User: My target is large ribosomal subunit protein bL9 from a Chloroflexota bacterium, possibly just one domain of it.

Target sequence: MSRTPWPPRAMGWGVLSIESVRESATATNMNPYRRSGELRVLLTKDVENVGRAGDVREVADGYGRNFLLRRKLAVAAGKGAEAEAKRLRDAASKKETKERTEAQTVADEIDNKTVVVRLKVGAEDKAFGSITNQDIAAALKAQHRVEIDRHKIDMKEPIRTLGEHQVSLKLHRDVSAHVNVIVTQDR

Starting minibinder: PMSKKEKLIALLKRLGARVEERYESGELSAREFSQKSNMAGAIIGYLESTDYEDSEEDFRDAIRKIRQ

Predicted complex (target, then binder):
């Protein structure tokens, strides 16, 4: 079995130096498999052993052109790219932190709260309608004055029975809350 | 005379006071106290915010859980 995957075809050949080194001793360009320059790239995706999306890195010219750019893992970085990349990362980080903090505040307000909703029930135990995430969102707004995007209310299916139900909300990645929903008969 | 809704609100207020006593005596955990108190308060708030004629039967399961 030959080598593990790769690296990258760029100038990763530096280790295979024996046949390439024997002839020249000058240090600056000894590796014939490598161009003498480096290429600055802005990573658009995480690349193992190179960096994360949004990083500006200097890489061997061949590796940058033939692997990172060709595979669309990066774009060529011009003279302002590092500053622009930092601006984009900082903005994204601030946005994520703000969204998570807002979600945690909402979660703290509603966790283990109870809402009451009414459901029309027909013959036997069969409901005429159901309680949807929209109904729960409206109840949270009316009864606890908390506005929740109904899409953040995690329901696999509408509630069709009377009684107490627990409903989960996923307000942000890693931010959850649970509310109790009391479904009473609408007469 | 008190309406059925007014009787229900009075019942829930008594249950809330009882829940507080059970918490202070150590019978209920903080989580149990919070859950029962929040449930009673939410039902009272709902009843006070609507003209609908609810009665104890409409909240039987919730009342049972508050009492437990």
């Amino acid at each position: 079995m030959s080598r593990t995957p790769w690296p990258p075809r760029a100038m990763g050949w530096g280790v295979l130096s024996i046949e390439s080194v024997r002839e020249s001793a000058t240090a600056t360009n000894m590796n014939p498999y490598r161009r003498s320059g480096e290429l600055r790239v802005l990573l658009t995706k995480d690349v193992e052993n190179v960096g994360r999306a949004g990083d500006v890195r200097e890489v061997a010219d061949g590796y940058g052109r033939n692997f990172l750019l060709r595979r669309k893992l990066a774009v060529a970085a011009g003279k302002g790219a590092e500053a622009e990349a930092k601006r984009l990362r900082d903005a994204a980080s601030k946005k994520e932190t703000k969204e998570r903090t807002e979600a945690q505040t909402v979660a703290d307000e509603i966790d283990n709260k109870t809402v009451v909703v009414r459901l029309k029930v027909g013959a036997e135990d069969k409901a005429f309608g159901s309680i949807t995430n929209q109904d729960i969102a409206a109840a949270l707004k009316a009864q606890h004055r908390v506005e929740i995007d109904r899409h953040k209310i995690d329901m696999k299916e509408p509630i069709r029975t009377l009684g107490e139900h627990q409903v989960s909300l996923k307000l942000h990645r890693d931010v959850s809350a649970h509310v109790n929903v009391i479904v009473t008969q609408d007469r | 005379p008190m309406s059925k809704k007014e009787k229900l609100i009075a019942l829930l207020k008594r249950l809330g006071a009882r829940v507080e006593e059970r918490y202070e005596s150590g019978e209920l955990s903080a989580r149990e106290f919070s859950q029962k108190s929040n449930m009673a308060g939410a039902i009272i708030g709902y009843l006070e915010s609507t003209d609908y004629e609810d009665s104890e039967e409409d909240f039987r399961d919730a009342i049972r859980k508050i009492r437990q």

How does this binder sit?

Advisor: Its second and third helices lie against the target's strands. Binder residues run from 1 to 68, so all higher numbers here belong to the target. In helix 2, Ala42 meets Thr114, Ile43 meets Ile182, and Tyr46 rests on Val116 while hydrogen bonding to Arg118. Loop residue Tyr52 lies against Arg118, Asp186 and Arg187. In helix 3, Phe59 covers Val116 and Ile182, and salt bridges join Asp58 to Arg187 and Lys65 to Glu164.

All structures and effects on binding here are computed estimates, untested by experiment.

User: What happens with K7E and Y52S?

Advisor: This candidate ranks better and becomes the parent sequence. Position 7, in helix 1, has no stable target contact either way. Ser52 only grazes Arg118, giving up tyrosine's packing and its hydrogen bond to the Arg187 backbone. Those losses don't explain the gain, and neither mutation can be credited alone.

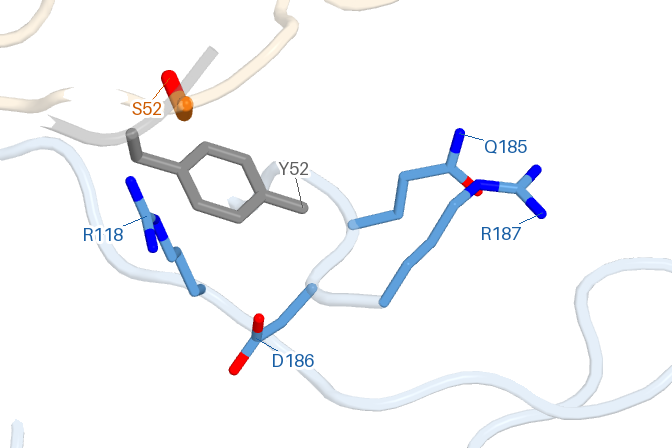
Y52S near target Arg118, Gln185, Asp186 and Arg187, with the old side chain gray, the new one orange and target residues blue. In every panel, a dashed line is a polar contact in that particular model; only those that persist from model to model count as bonds in the text.

User: And Q35K, G41S, A42G and A62F?

Advisor: The ranking improves again, so all four carry forward. In helix 2, Lys35 gains a salt bridge to Glu164, Ser41 stays off the target, and Gly42 only skims Thr114. In helix 3, Phe62 lies against Gly163 and Ile182, where alanine hardly reached. The binder shifts: Asn38 bonds to Thr114, and Tyr46 and Ser49 meet Gln143, while Phe59 leaves Ile182. A smaller residue at 42 and a larger one at 62 may fit together well, though their effects aren't separated.

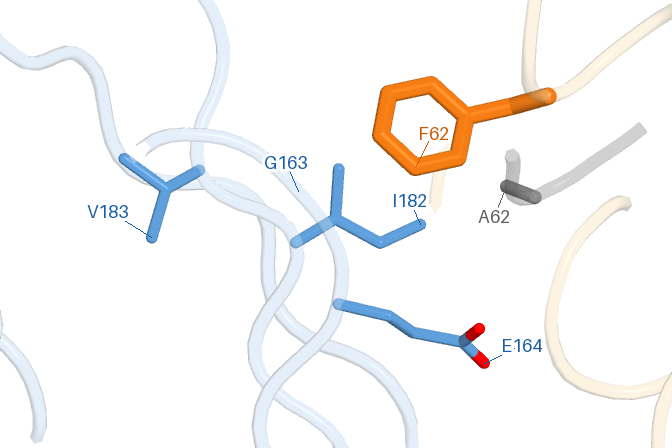
A62F with target Gly163, Glu164, Ile182 and Val183.

User: What about I43V, Y46H, D54G and F59M?

Advisor: That candidate ranks far worse, with no reliable placement on the target. In the parent sequence, Ile43 covers Ile182, and Tyr46 and Phe59 share Val116. Changing all three may erode the hydrophobic center, while glycine could loosen the loop.

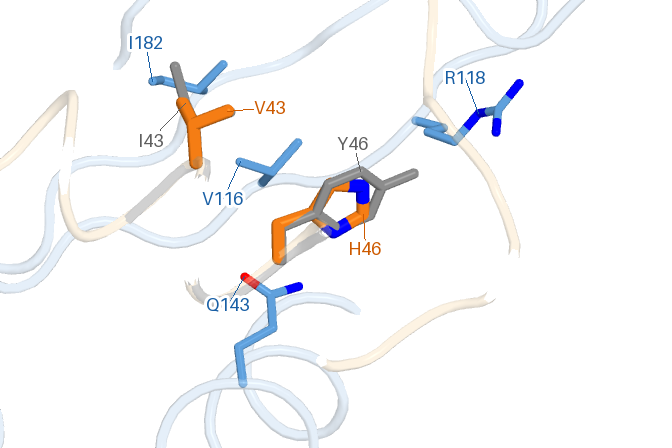
Y46H and I43V overlaid on the parent's pose, with target Val116, Arg118, Gln143 and Ile182.

User: How does F59D fare alone?

Advisor: It ranks worse. Phe59 sits against Val116 and Thr184, whereas aspartate finds no lasting partner. Phe62 picks up Val116, but the backbone hydrogen bonds from Asn38 to Thr114 and Asp58 to Thr184 disappear. A short, charged side chain probably suits this largely nonpolar spot poorly.

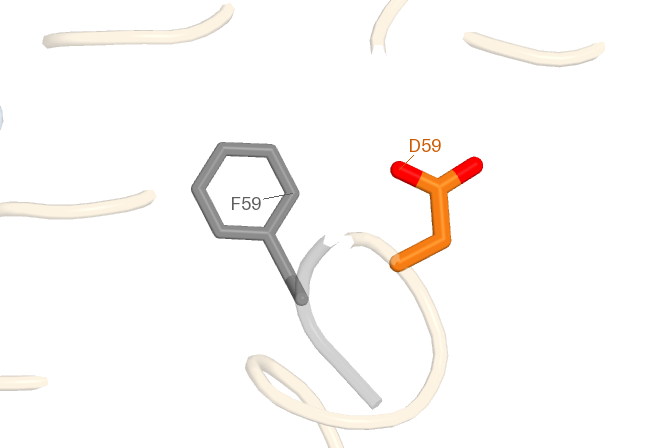
F59D, with the parent binder overlaid on the new pose and no target residue near enough to draw.

User: What does S49W do?

Advisor: It also ranks worse than the parent sequence. Ser49, late in helix 2, touches Gln143, and tryptophan reaches both Gln143 and Ala142. The added contact doesn't explain the drop, though the bulky ring may be awkward beside the target's helix.

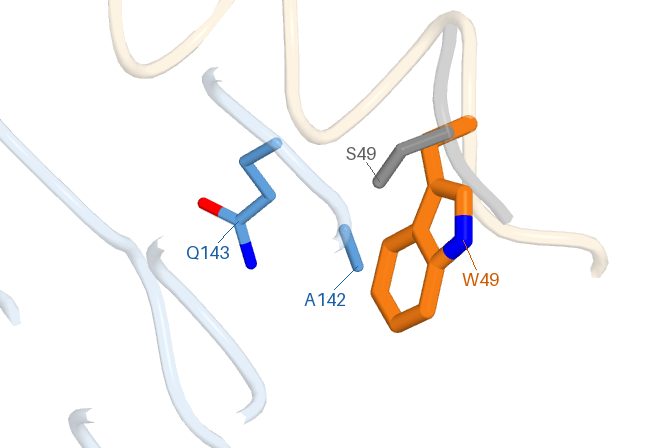
S49W beside target Ala142 and Gln143.

User: Suppose the mutations are K35H and Y46R.

Advisor: The pair ranks worse. His35 replaces the salt bridge to Glu164 with a hydrogen bond. Arg46 keeps tyrosine's neighbors but brings positive charge close to Arg118, and Ile43 loses touch with Ile182. Repulsion plausibly contributes, despite a new salt bridge between Asp58 and Arg118.

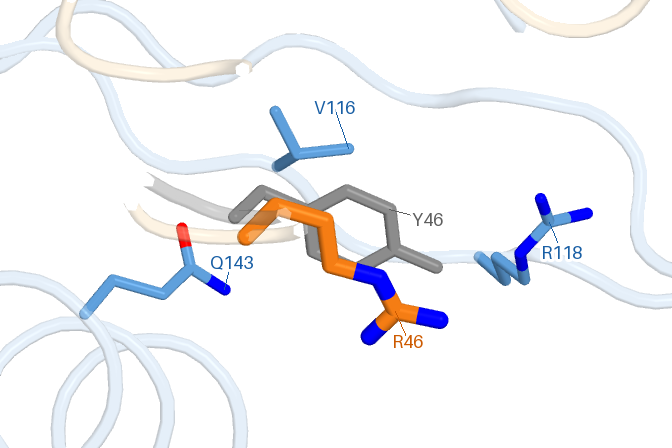
Y46R among target Val116, Arg118 and Gln143.

User: How about E53I, D54S, D58L and F59W?

Advisor: Together they rank far worse. Loop positions 53 and 54 make little or no contact before or after. Leu58 lacks the backbone hydrogen bond to Thr184, and Trp59 keeps Val116 but loses Thr184. The bridge from Lys35 to Glu164 also goes. Poorer seating of helix 3 is one possible cause.

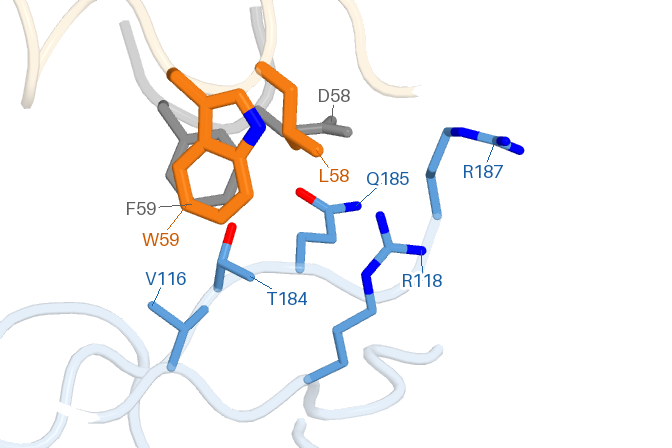
D58L and F59W with target Val116, Arg118, Thr184, Gln185 and Arg187.

User: And S49Y, S52E, D58Y and F59A?

Advisor: This set ranks far worse too, and yields no trustworthy complex. In the parent sequence, Ser49 touches Gln143, Ser52 now hydrogen bonds to Arg118, and Asp58 bonds to Thr184. Besides disturbing these, the candidate removes the ring at 59, probably leaving Val116 less covered.

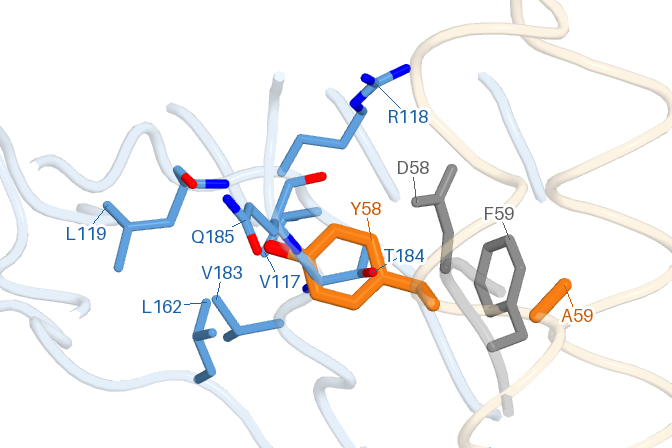
D58Y and F59A overlaid on the parent's pose, near target residues including Arg118, Val183 and Thr184.

User: What comes of G45A?

Advisor: It ranks better and joins the parent sequence. Gly45, in helix 2, scarcely reaches Gln143, while alanine's methyl group settles against it. Alanine also favors helices more than glycine does, so both a snugger fit and a steadier helix may help.

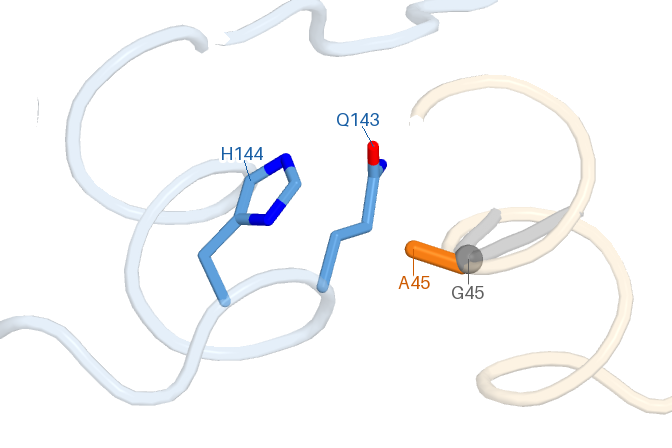
G45A beside target Gln143 and His144.

User: What about S34E with Y46E?

Advisor: The candidate ranks far worse. Yet its contacts look attractive: Glu34, in helix 2, newly touches Asn112, and Glu46 keeps Val116 and Gln143 while turning the hydrogen bond with Arg118 into a salt bridge. They don't account for the fall. Perhaps a charge pair cannot replace an aromatic ring over Val116.

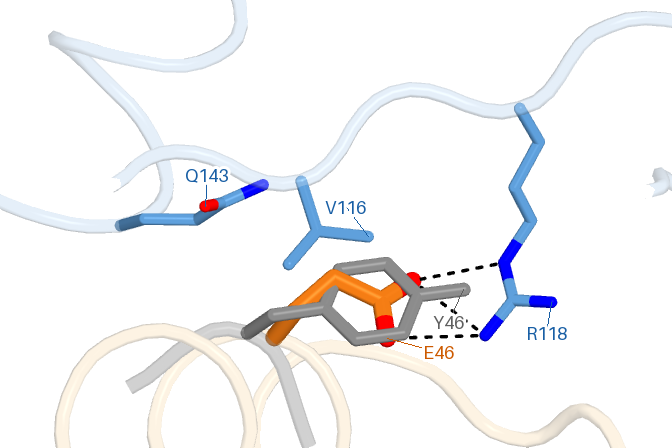
Y46E with target Val116, Arg118 and Gln143.

User: How do M39S, G42L, D58E and F59I compare?

Advisor: They rank far worse, leaving the binder's position uncertain. Met39 and Gly42, in helix 2, lightly brush the surface around Thr114, and leucine may need room that glycine's site lacks. The other mutations could disturb Asp58's salt bridge to Arg187 and Phe59's fit on Val116.

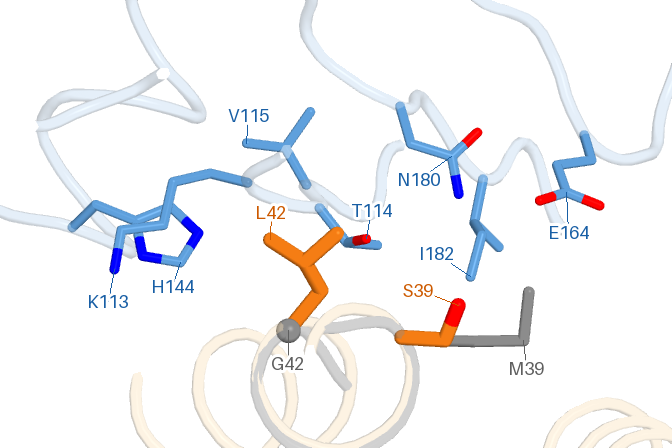
G42L and M39S overlaid on the parent's pose, near target residues including Thr114, Glu164 and Ile182.

User: And S34Y, M39H, Y46D and K65Y?

Advisor: Again the ranking is far worse, and no dependable arrangement emerges. Ser34 and Met39 have little contact to lose. However, Y46D removes the ring over Val116, and K65Y removes a charge that pairs with Glu164. Either loss could matter.

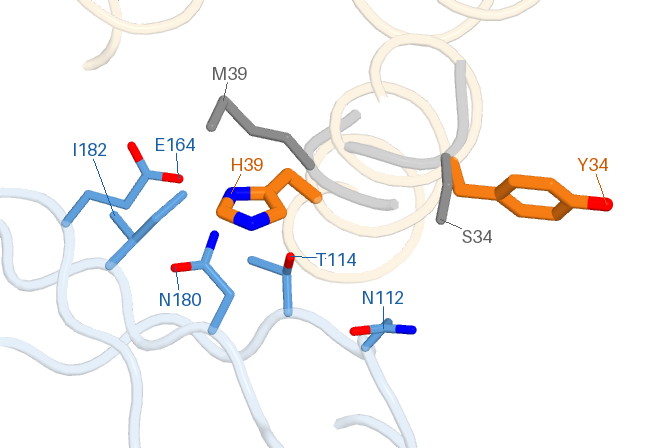
M39H and S34Y overlaid on the parent's pose, with target Asn112, Thr114, Glu164, Asn180 and Ile182.

User: What happens with G42E and F62W?

Advisor: This pair ranks far worse, without a credible docked structure. Gly42 lies close to Thr114, Val116 and Gln143, while Phe62 fits against Gly163 and Ile182. Both mutations add bulk, so crowding is a reasonable guess, as is the cost of burying glutamate's charge.

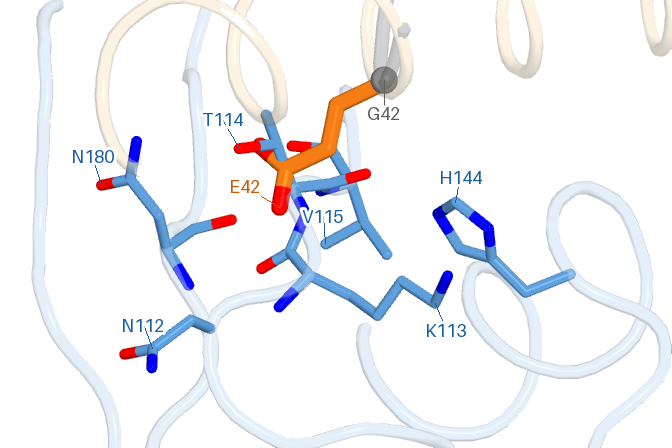
G42E overlaid on the parent's pose, near target residues including Thr114, Val115 and His144.

User: What is the effect of S25A?

Advisor: The ranking is essentially unchanged, and the parent sequence stays. Neither serine nor alanine at this helix 1 position engages the target, which fits a neutral result.

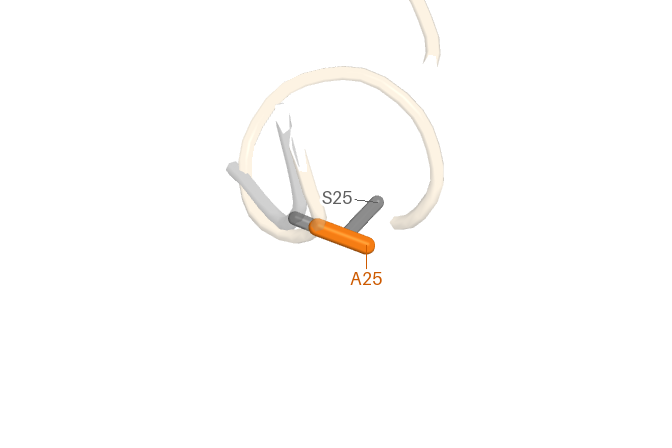
S25A, with no target residue near enough to draw.

User: And S49T?

Advisor: It ranks about level, so Ser49 is kept. Threonine trades serine's contact with Gln143 for glancing touches on Ala142 and Gln143. This site seems to tolerate an extra methyl group more readily than tryptophan's rings.

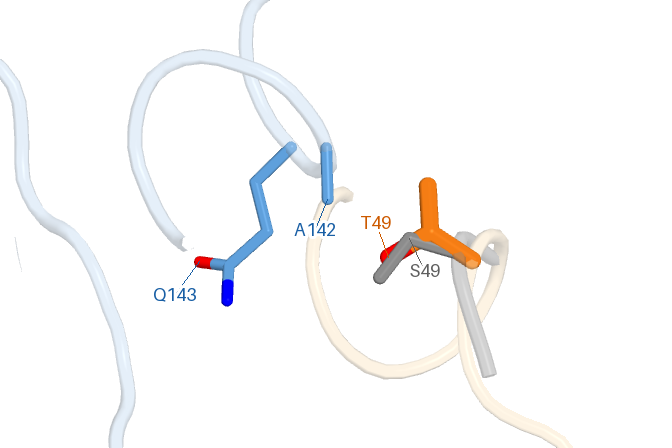
S49T beside target Ala142 and Gln143.

User: How about Y46I with F62Y?

Advisor: That combination ranks far worse and cannot be placed with confidence. Isoleucine has neither Tyr46's ring nor a side chain able to hydrogen bond with Arg118. Tyr62 adds a polar hydroxyl where phenylalanine meets Gly163 and Ile182. Either or both might be responsible.

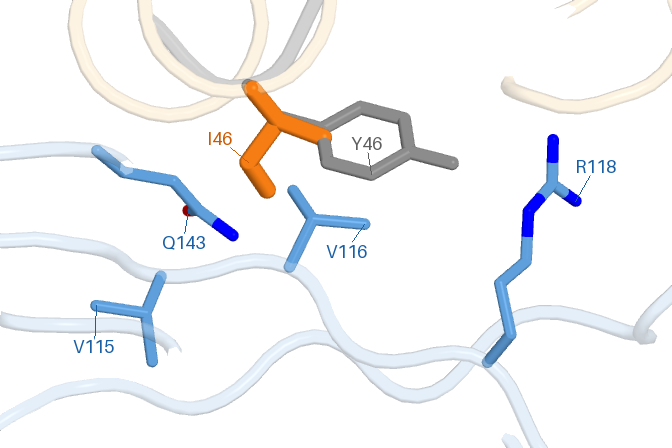
Y46I overlaid on the parent's pose, with target Val115, Val116, Arg118 and Gln143.

User: What do A45S, S49T, D54R and D58Y do?

Advisor: They rank far worse. Asp54's salt bridge to Arg118 gives way to neighboring positive charges, although Arg54 bonds to the Arg187 backbone. Tyr58 loses both the bridge to Arg187 and the bond to Thr184. The binder shifts, positions 45 and 49 ease away from Gln143, and Tyr46 loses its hydrogen bond. Removing both acids beside the target's arginines is a likely contributor.

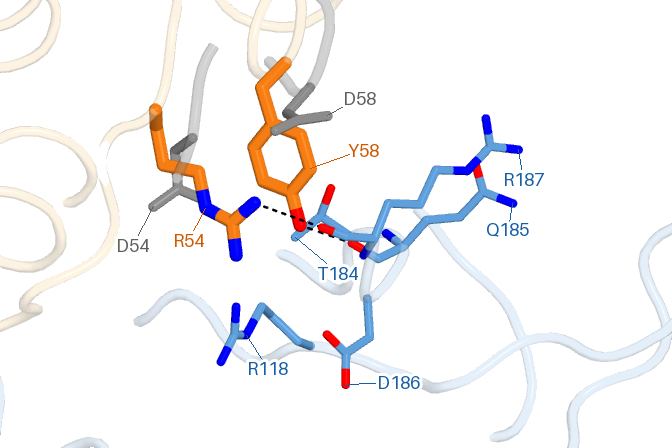
D58Y and D54R with target Arg118, Thr184, Gln185, Asp186 and Arg187.

User: Which design is best overall?

Advisor: The one combining K7E, Y52S, Q35K, G41S, A42G, A62F and G45A. It ranks far better than the start, and its interface is confidently predicted.

Its sequence: PMSKKEELIALLKRLGARVEERYESGELSAREFSKKSNMASGIIAYLESTDSEDSEEDFRDFIRKIRQ

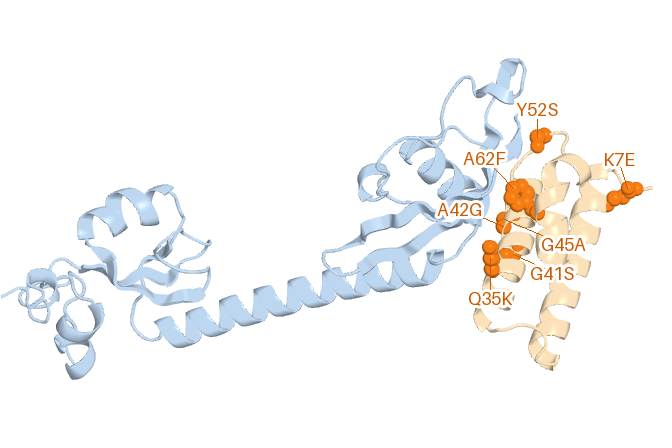
The final complex, with the target pale blue, the binder pale orange and side chains that differ from the start as orange spheres.

User: What does this target want from a binder?

Advisor: The predictions favor a hydrophobic center on the target's strands: binder Tyr46 and Phe59 over Val116, and Ile43 and Phe62 over Ile182. They favor small side chains where helix 2 runs close to Thr114 and Gln143, namely Gly42, Ala45 and serine or threonine at 49. Only Ala45's benefit is isolated by a single mutation.

Around that center, they favor complementary charges: Asp54 facing Arg118, Asp58 facing Arg187, and Lys65 facing Glu164. Hydrogen bonds link Asn38 to Asn112 and Thr114, Tyr46 to Arg118, and the Asp58 backbone to Thr184.

They disfavor aspartate at 59 and tryptophan at 49. With less certainty, since these mutations come in groups, they also argue against replacing Tyr46 or Phe62, putting bulk at 42, and removing the acids that face the target's arginines.